User: The site on this DUF2591 domain-containing protein poses a mixed chemical problem: its strands expose aromatic rings and backbone groups among charged side chains, beside a largely polar loop. How does a nanobody cover the greasy parts while satisfying the polar ones?

Target: MNDRELLELAARAAGFTGYGFFLGDDGIDVSDETGTRFAWNPLTDDGDALRLAVLLNLEIHSPKSNPTVMFRTAENDVFYQDACIRLAITRAAAEIGKSMGGGE

Starting nanobody: EVQLVESGGGLVQPGRSLTLSCAASGSISDDDVMGWYRQAPGKQRELVAAIIDDLIIYADSVKGRFTISRDNAKNSIYLQMNSLRPEDTALYYCARRDPEEGYFAYWGQGTQVTVSS

Here is the predicted structure of the unmutated complex.
């Protein structure tokens, strides 16, 4: 999954109403519920990543090897590990966004 | 293909101990996420314990009584269950995470634990 796909799915999980214009290193252009647009990138911005983790109630754990981000579903527990905590958070959010997108 | 085989279940009296074992068909390593789930009749399957590297997560109901461990040389994880209670009665499953998908994708057949007077 490339960065564009990750950011689009993570933006869906975050509840942004407009997303999908990829800005490269600046991330993705998003729109909140008031129509305000801004650049958003939890892959490179700690604040965007932390706010995303809080919004989705992600569990963050620090084993010796790699940071681990966890969330629960009704039938399973999901774990993403990466040396970069922002990538682990973004992958977890993208999985949540994927489960929300059962339509087009 | 990943296969998981549980063993060690049985009928025991309250207050006794059991050790469950789960053998994986392939090699396991410290960054594999593996765990034990249980399902009692009429209840949802619930996480009992999970292990990844030195990180261990327990369900609140089993903390202080159950211990998960891993032996990579034997491709196995274990669940030491002490001070067993009737409410621990369940079918216990071993599970392993799919590293690409992040969720537990591989499950054993389960081993029954029954705690009864």
């Amino acid at each position: 999954m490339n960065d564009r796909e990750l950011l689009e799915l993570a933006a869906r999980a975050a509840g942004f109403t407009g997303y999908g214009f990829f800005l490269g290193d600046d991330g993705i252009d998003v729109s909140d519920e008031t129509g305000t647009r801004f650049a958003w990138n939890p892959l490179t911005d700690d604040g965007d990543a932390l706010r995303l983790a809080v919004l989705l109630n992600l569990e963050i754990h620090s084993p010796k090897s790699n940071p681990t981000v966890m969330f629960r579903t009704a039938e399973n527990d999901v774990f993403y590990q990466d040396a970069c905590i922002r990538l682990a958070i973004t992958r977890a959010a993208a999985e949540i966004g994927k489960s929300m997108g059962g339509g087009e | 293909e990943v296969q998981l085989v549980e063993s060690g279940g049985g009928l025991v009296q309250p207050g006794r101990s059991l050790t469950l074992s789960c053998a994986a068909s392939g090699s396991i390593s410290d960054d594999d996420v593996m765990g034990w789930y249980r399902q009692a009749p009429g209840k949802q399957r619930e996480l009992v314990a999970a292990i990844i590297d030195d990180l261990i997560i327990y369900a609140d109901s089993v903390k202080g009584r159950f211990t998960i461990s891993r032996d990579n040389a034997k491709n196995s994880i274990y669940l030491q269950m002490n001070s067993l209670r009737p409410e621990d009665t369940a079918l216990y499953y071993c599970a392993r995470r799919d590293p690409e998908e992040g969720y537990f994708a591989y499950w054993g057949q389960g081993t029954q634990v029954t705690v009864s007077s």

Model: The structures and their effects on binding are computed, and none has been checked by experiment. Numbering is sequential along each chain, not an antibody scheme. Every residue discussed from H61 to E95 is the target's, and the others are the binder's.

At the start, binder V33, R97 and F104 surround target F79, and G102 pairs with its backbone. CDR2 meets the target's P63 to S65 loop, while framework Y37 hydrogen-bonds to target D77. Each design is made from and compared with the best so far, the reference.

User: What does R97->V do in CDR3?

Model: It ranks higher and becomes the reference. Arginine lies against target F79 and hydrogen-bonds to its backbone and to Q81, whereas valine only grazes F79. Those bonds may not repay the cost of confining a long, charged side chain there. Framework L47 also gains contact with target D77.

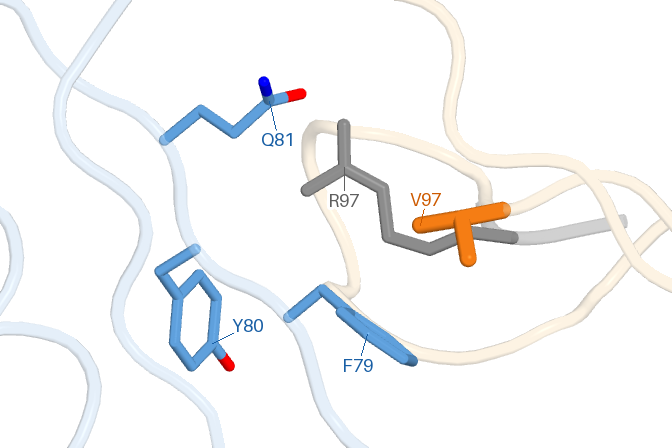
R97->V near target F79, Y80 and Q81, with the old side chain gray, the new one orange and target residues blue. Each close-up shows one of several predicted models, with close polar atoms joined by dashes; the discussion ignores those that don't recur across predictions.

User: And G102->F, in the same loop?

Model: This ranks lower, so glycine stays. Phenylalanine keeps the backbone pairing and adds contact with target F79 and Y80, but the backbone bonds from binder E100 to R91 and E101 to Y80 disappear. The ring probably displaces the neighboring loop residues.

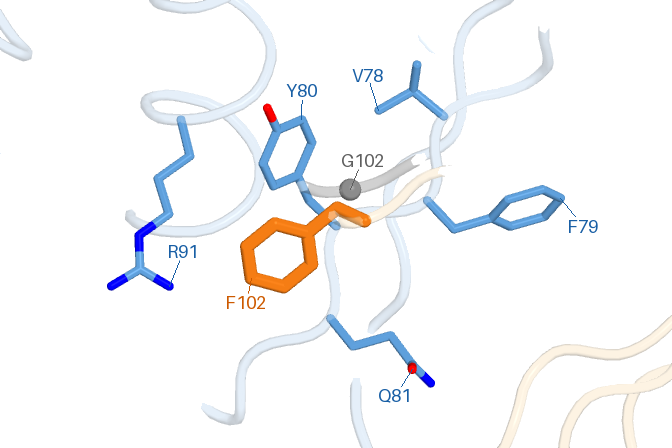
G102->F beside target F79, Y80 and R91.

User: What about D54->K in CDR2?

Model: It ranks far lower. Aspartate rests against target K64 and hydrogen-bonds to its backbone. With lysine, no reliable bound arrangement emerges, so repulsion from K64 is a plausible but unconfirmed explanation.

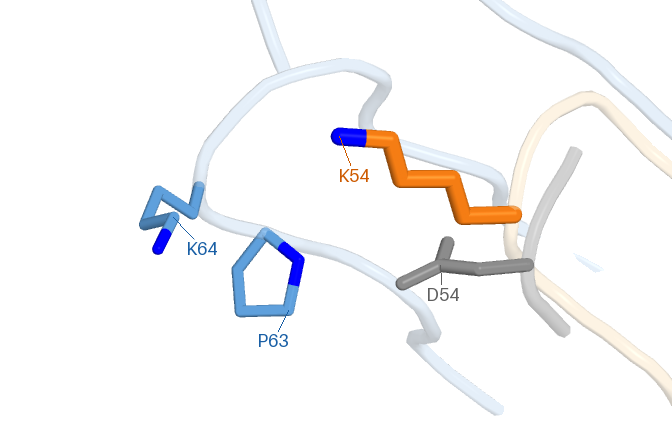
D54->K beside target P63 and K64.

User: How does D31->T/V33->I fare in CDR1?

Model: The pair ranks higher, and both replacements carry forward. Position 31 only skims target S65 and Q81 either way. Isoleucine retains valine's contact with F79 and reaches Q81, while binder V97 settles against F79. Fuller packing may explain the gain, though neither replacement is isolated.

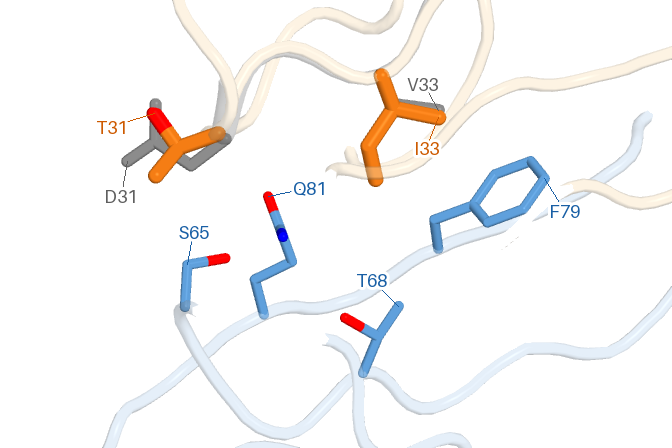
D31->T/V33->I near target S65, F79 and Q81.

User: What happens with T31->R/I52->P?

Model: That design ranks far lower and is dropped. In the reference, T31 is peripheral and CDR2's I52 touches target F79, but the variant cannot be placed confidently. Proline might distort CDR2, or arginine might fit poorly at the rim.

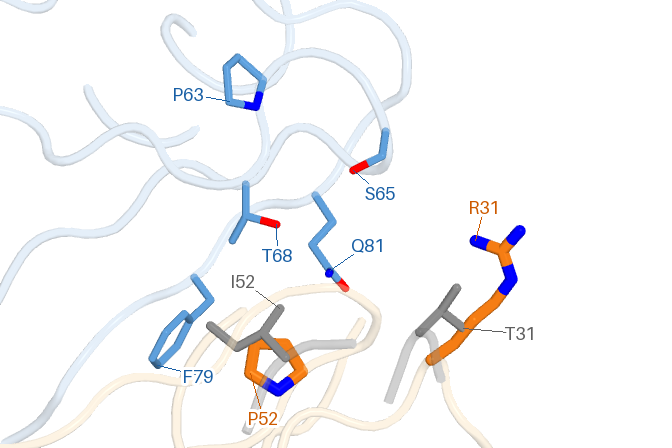
T31->R/I52->P near target P63, S65 and F79.

User: And I56->E in CDR2?

Model: The ranking is essentially unchanged, and the reference stands. Neither side chain consistently contacts the target, which may be why a charge is tolerated.

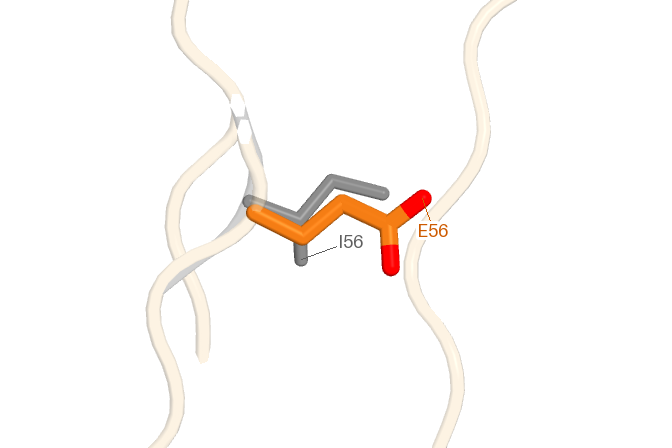
I56->E, with no target residue close enough to draw.

User: What does E101->T do in CDR3?

Model: It ranks higher and is kept. Both residues bond to target Y80 through their backbone, and binder D53 gains contact with S65. Glutamate sits near target E95 in the starting model, so relief of charge repulsion is a possible reason.

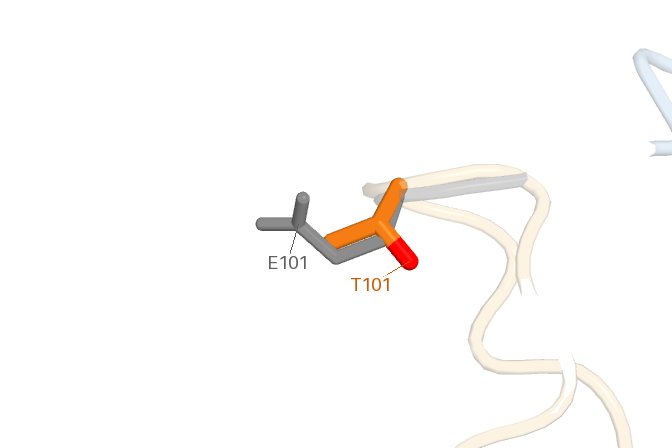
E101->T, with no target residue near enough to show.

User: How about I52->H?

Model: Histidine ranks far lower. Isoleucine spans target P63 and F79, while histidine keeps P63, leaves F79 and hydrogen-bonds to T68 and Q81. The new bonds apparently cannot make up for nonpolar cover on the ring.

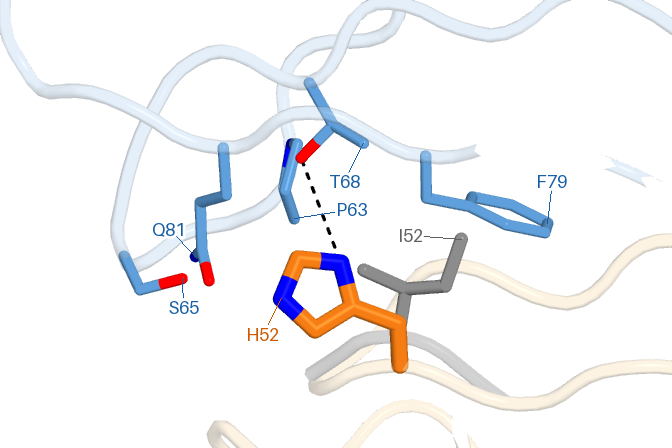
I52->H among target P63, T68, F79 and Q81.

User: And I52->T?

Model: It also ranks far lower, so I52 remains. Threonine loses target P63 and F79 and merely brushes Q81, and binder D53 loses its bonds to the K64 and S65 backbone. Isoleucine's nonpolar bulk may help position its neighbor too.

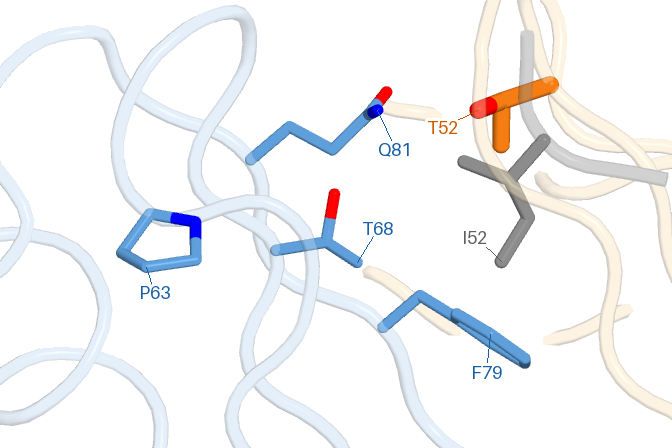
I52->T near target P63, F79 and Q81.

User: What comes of I33->L/T101->I?

Model: Together they rank far lower. Leucine keeps target F79 but loses Q81, and binder I52 loses P63 and F79. Position 101 also gives up its backbone bond to Y80. Either change in shape could be responsible.

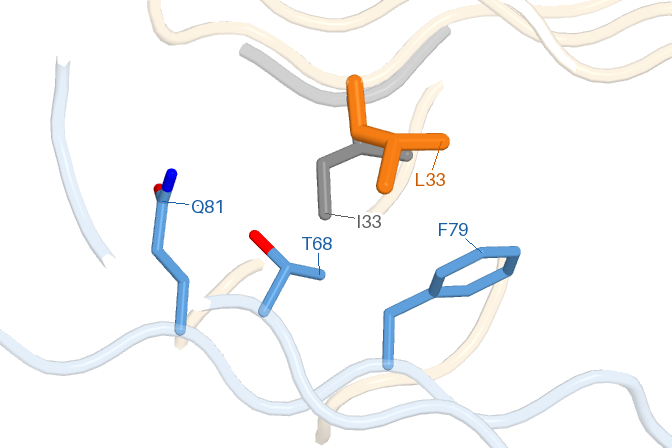
I33->L beside target T68, F79 and Q81.

User: What about Y103->F in CDR3?

Model: It ranks lower. Both rings lie against target N76, V78 and E95, but only tyrosine hydrogen-bonds to E95. With the other contacts unchanged, this points to the hydroxyl, a good donor for a carboxylate.

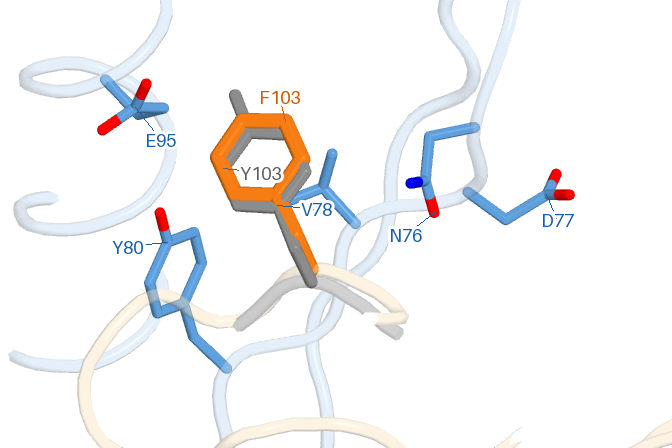
Y103->F beside target N76, V78 and E95.

User: And Y103->L/F104->M?

Model: This design ranks far lower, so both aromatics stay. Leucine retains target N76 and V78 but loses E95 entirely, while methionine still touches F79. Losing E95 probably matters, although exchanging a rigid ring for a flexible chain may also cost something.

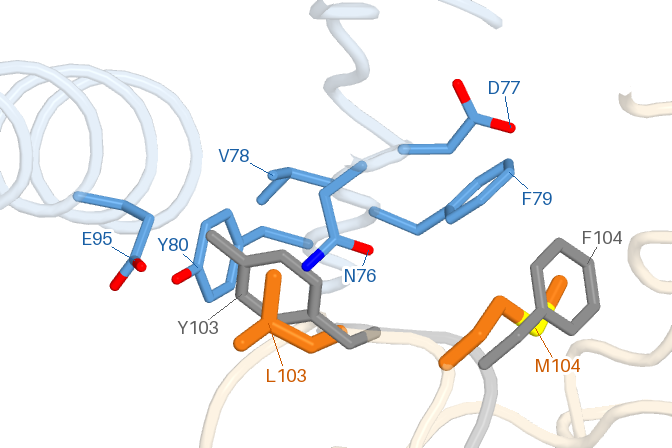
Y103->L/F104->M near target N76, V78, F79 and E95.

User: How does I56->G fare?

Model: Glycine ranks higher and enters the reference. The position still has no steady target partner, but binder I52 gains target H61 and L55 gains S62. Since glutamate here makes little difference, glycine's backbone freedom may be what lets CDR2 settle.

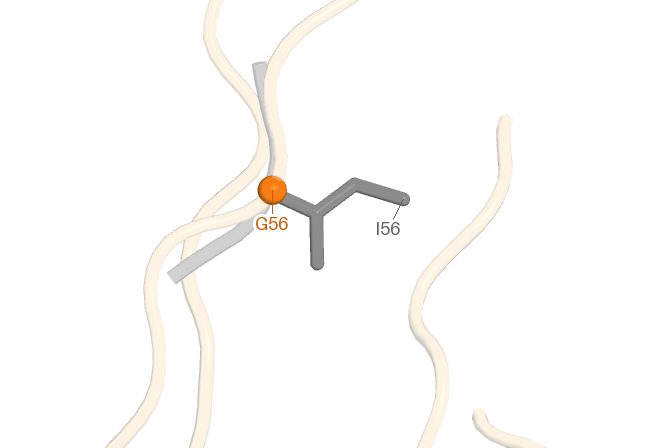
I56->G, with no target residue within drawing range.

User: What does D53->Y do in CDR2?

Model: It ranks lower. Aspartate hydrogen-bonds to target S65 and the backbone of K64 and S65. Tyrosine touches P63 and N66 without those bonds, and binder D54 loses its own bond to K64. A compact acceptor seems to suit this loop.

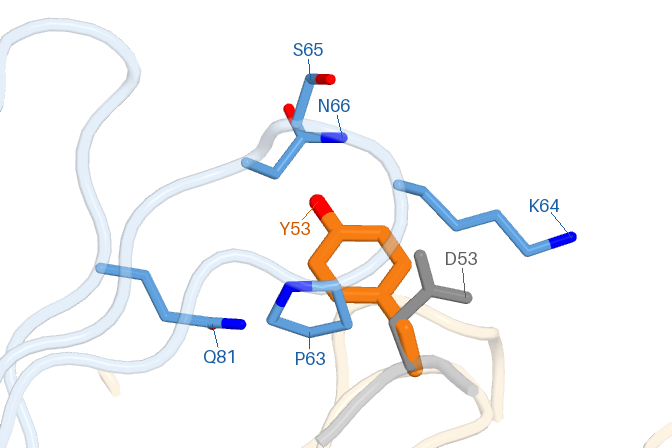
D53->Y beside target P63, K64, S65 and N66.

User: And Y103->N?

Model: Asparagine ranks far lower. It keeps target N76 but loses V78 and E95, including the hydrogen bond. Polarity alone appears insufficient without the ring's reach and surface.

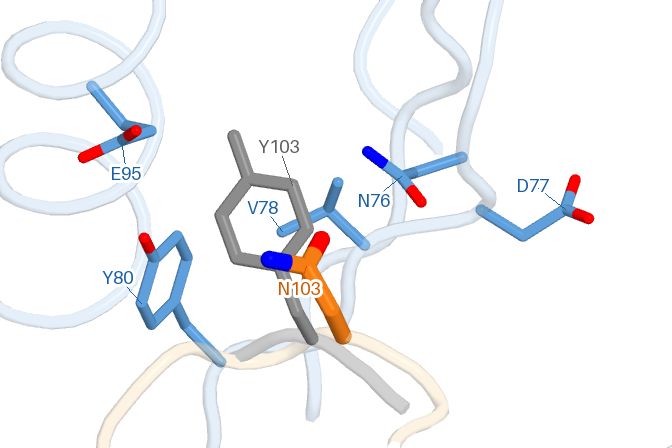
Y103->N near target N76, V78 and E95.

User: What happens with I33->T/L55->T?

Model: The combination ranks far lower. T33 keeps target F79 and hydrogen-bonds to Q81, but T55 hardly reaches S62, where leucine covers S62 and P63. Binder I52 and D53 also lose P63. CDR2 seems to loosen, though the blame cannot be assigned to one replacement.

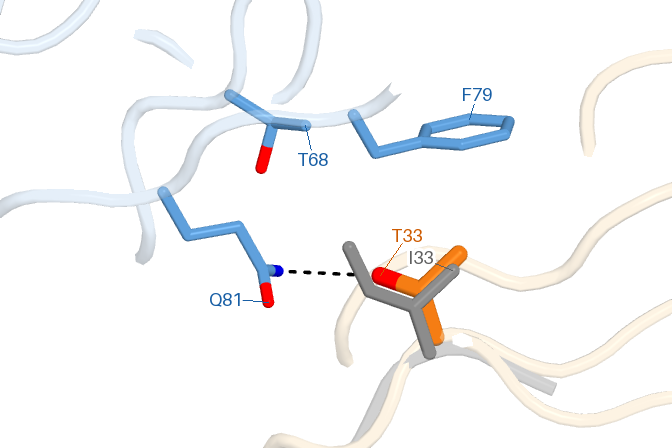
I33->T beside target T68, F79 and Q81.

User: How about I33->V/T101->W?

Model: It ranks far lower than the reference. Valine loses target Q81, and tryptophan only skims V78 and Y80, without the backbone bond. Binder Y103 also loses V78 and its bond to E95. Thinner packing and a disturbed CDR3 may both contribute.

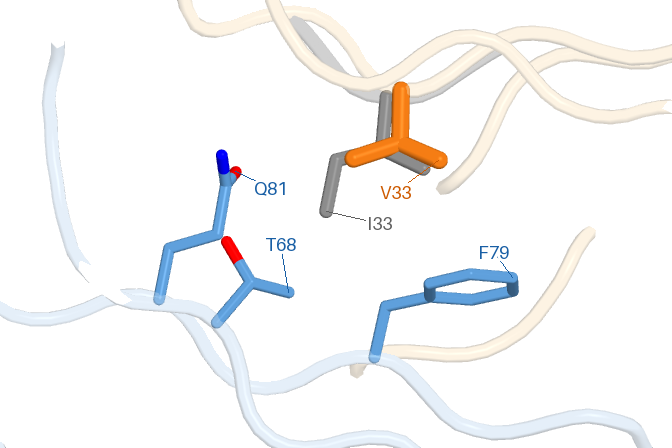
I33->V beside target T68, F79 and Q81.

User: And T31->D/T101->Y?

Model: This ranks lower, so both threonines stay. Position 31 remains marginal, while tyrosine loses the backbone bond to target Y80, and binder Y103 again loses V78 and its E95 bond. The recurrence suggests that bulk at 101 unsettles CDR3, though no design isolates it.

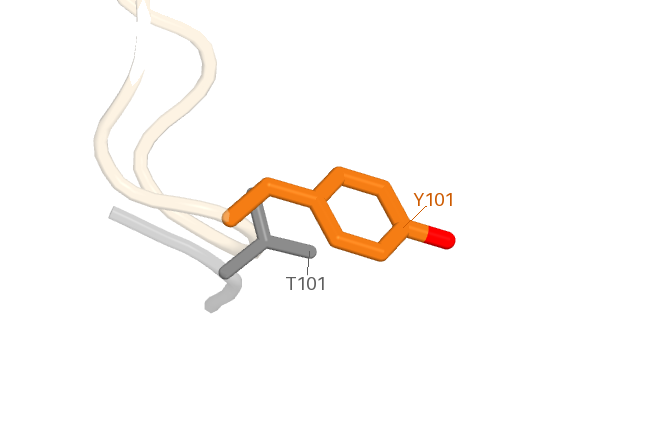
T101->Y, with no target residue close enough to draw.

User: What does E100->D do in CDR3?

Model: It ranks about level, and E100 is retained. Either residue bonds to target R91 through its backbone, so the shorter side chain plausibly matters little.

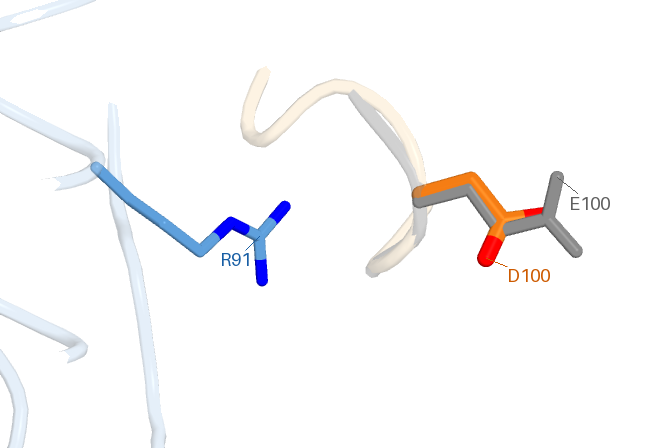
E100->D beside target R91.

User: Which design is best overall?

Model: The one carrying D31->T/V33->I/I56->G/R97->V/E101->T, which ranks far higher than the start and has a confidently predicted interface.

Its sequence: EVQLVESGGGLVQPGRSLTLSCAASGSISDTDIMGWYRQAPGKQRELVAAIIDDLGIYADSVKGRFTISRDNAKNSIYLQMNSLRPEDTALYYCARVDPETGYFAYWGQGTQVTVSS

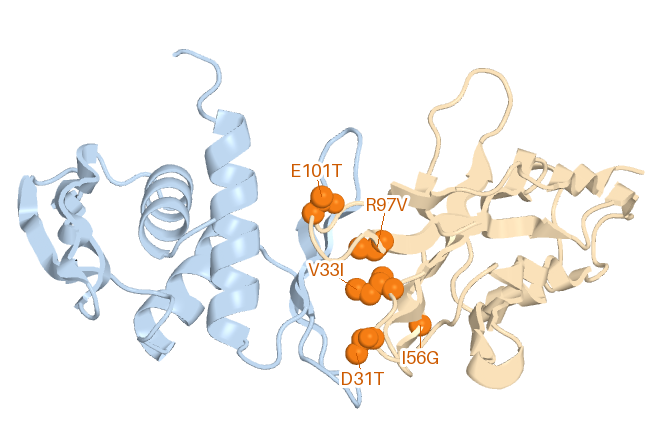
The final complex, with the target pale blue, the binder pale orange and side chains that differ from the start as orange spheres.

User: So what does this target want from a binder?

Model: The predictions favor nonpolar cover around target F79, supplied by binder I33, I52, V97 and F104. At the target's P63 to S65 loop, they favor small acidic acceptors at 53 and 54, with leucine at 55 and a flexible glycine at 56. In CDR3, compact, uncharged T101 and G102 hold backbone hydrogen bonds to target Y80 and F79, while Y103 offers a ring to V78 and a hydroxyl to E95.

They disfavor polar replacements at 52, positive charge at 54 or 97, large rings at 53, 102 and probably 101, and anything tried that shortens Y103. An added contact or hydrogen bond tends not to help here when it displaces nonpolar packing or existing backbone bonds.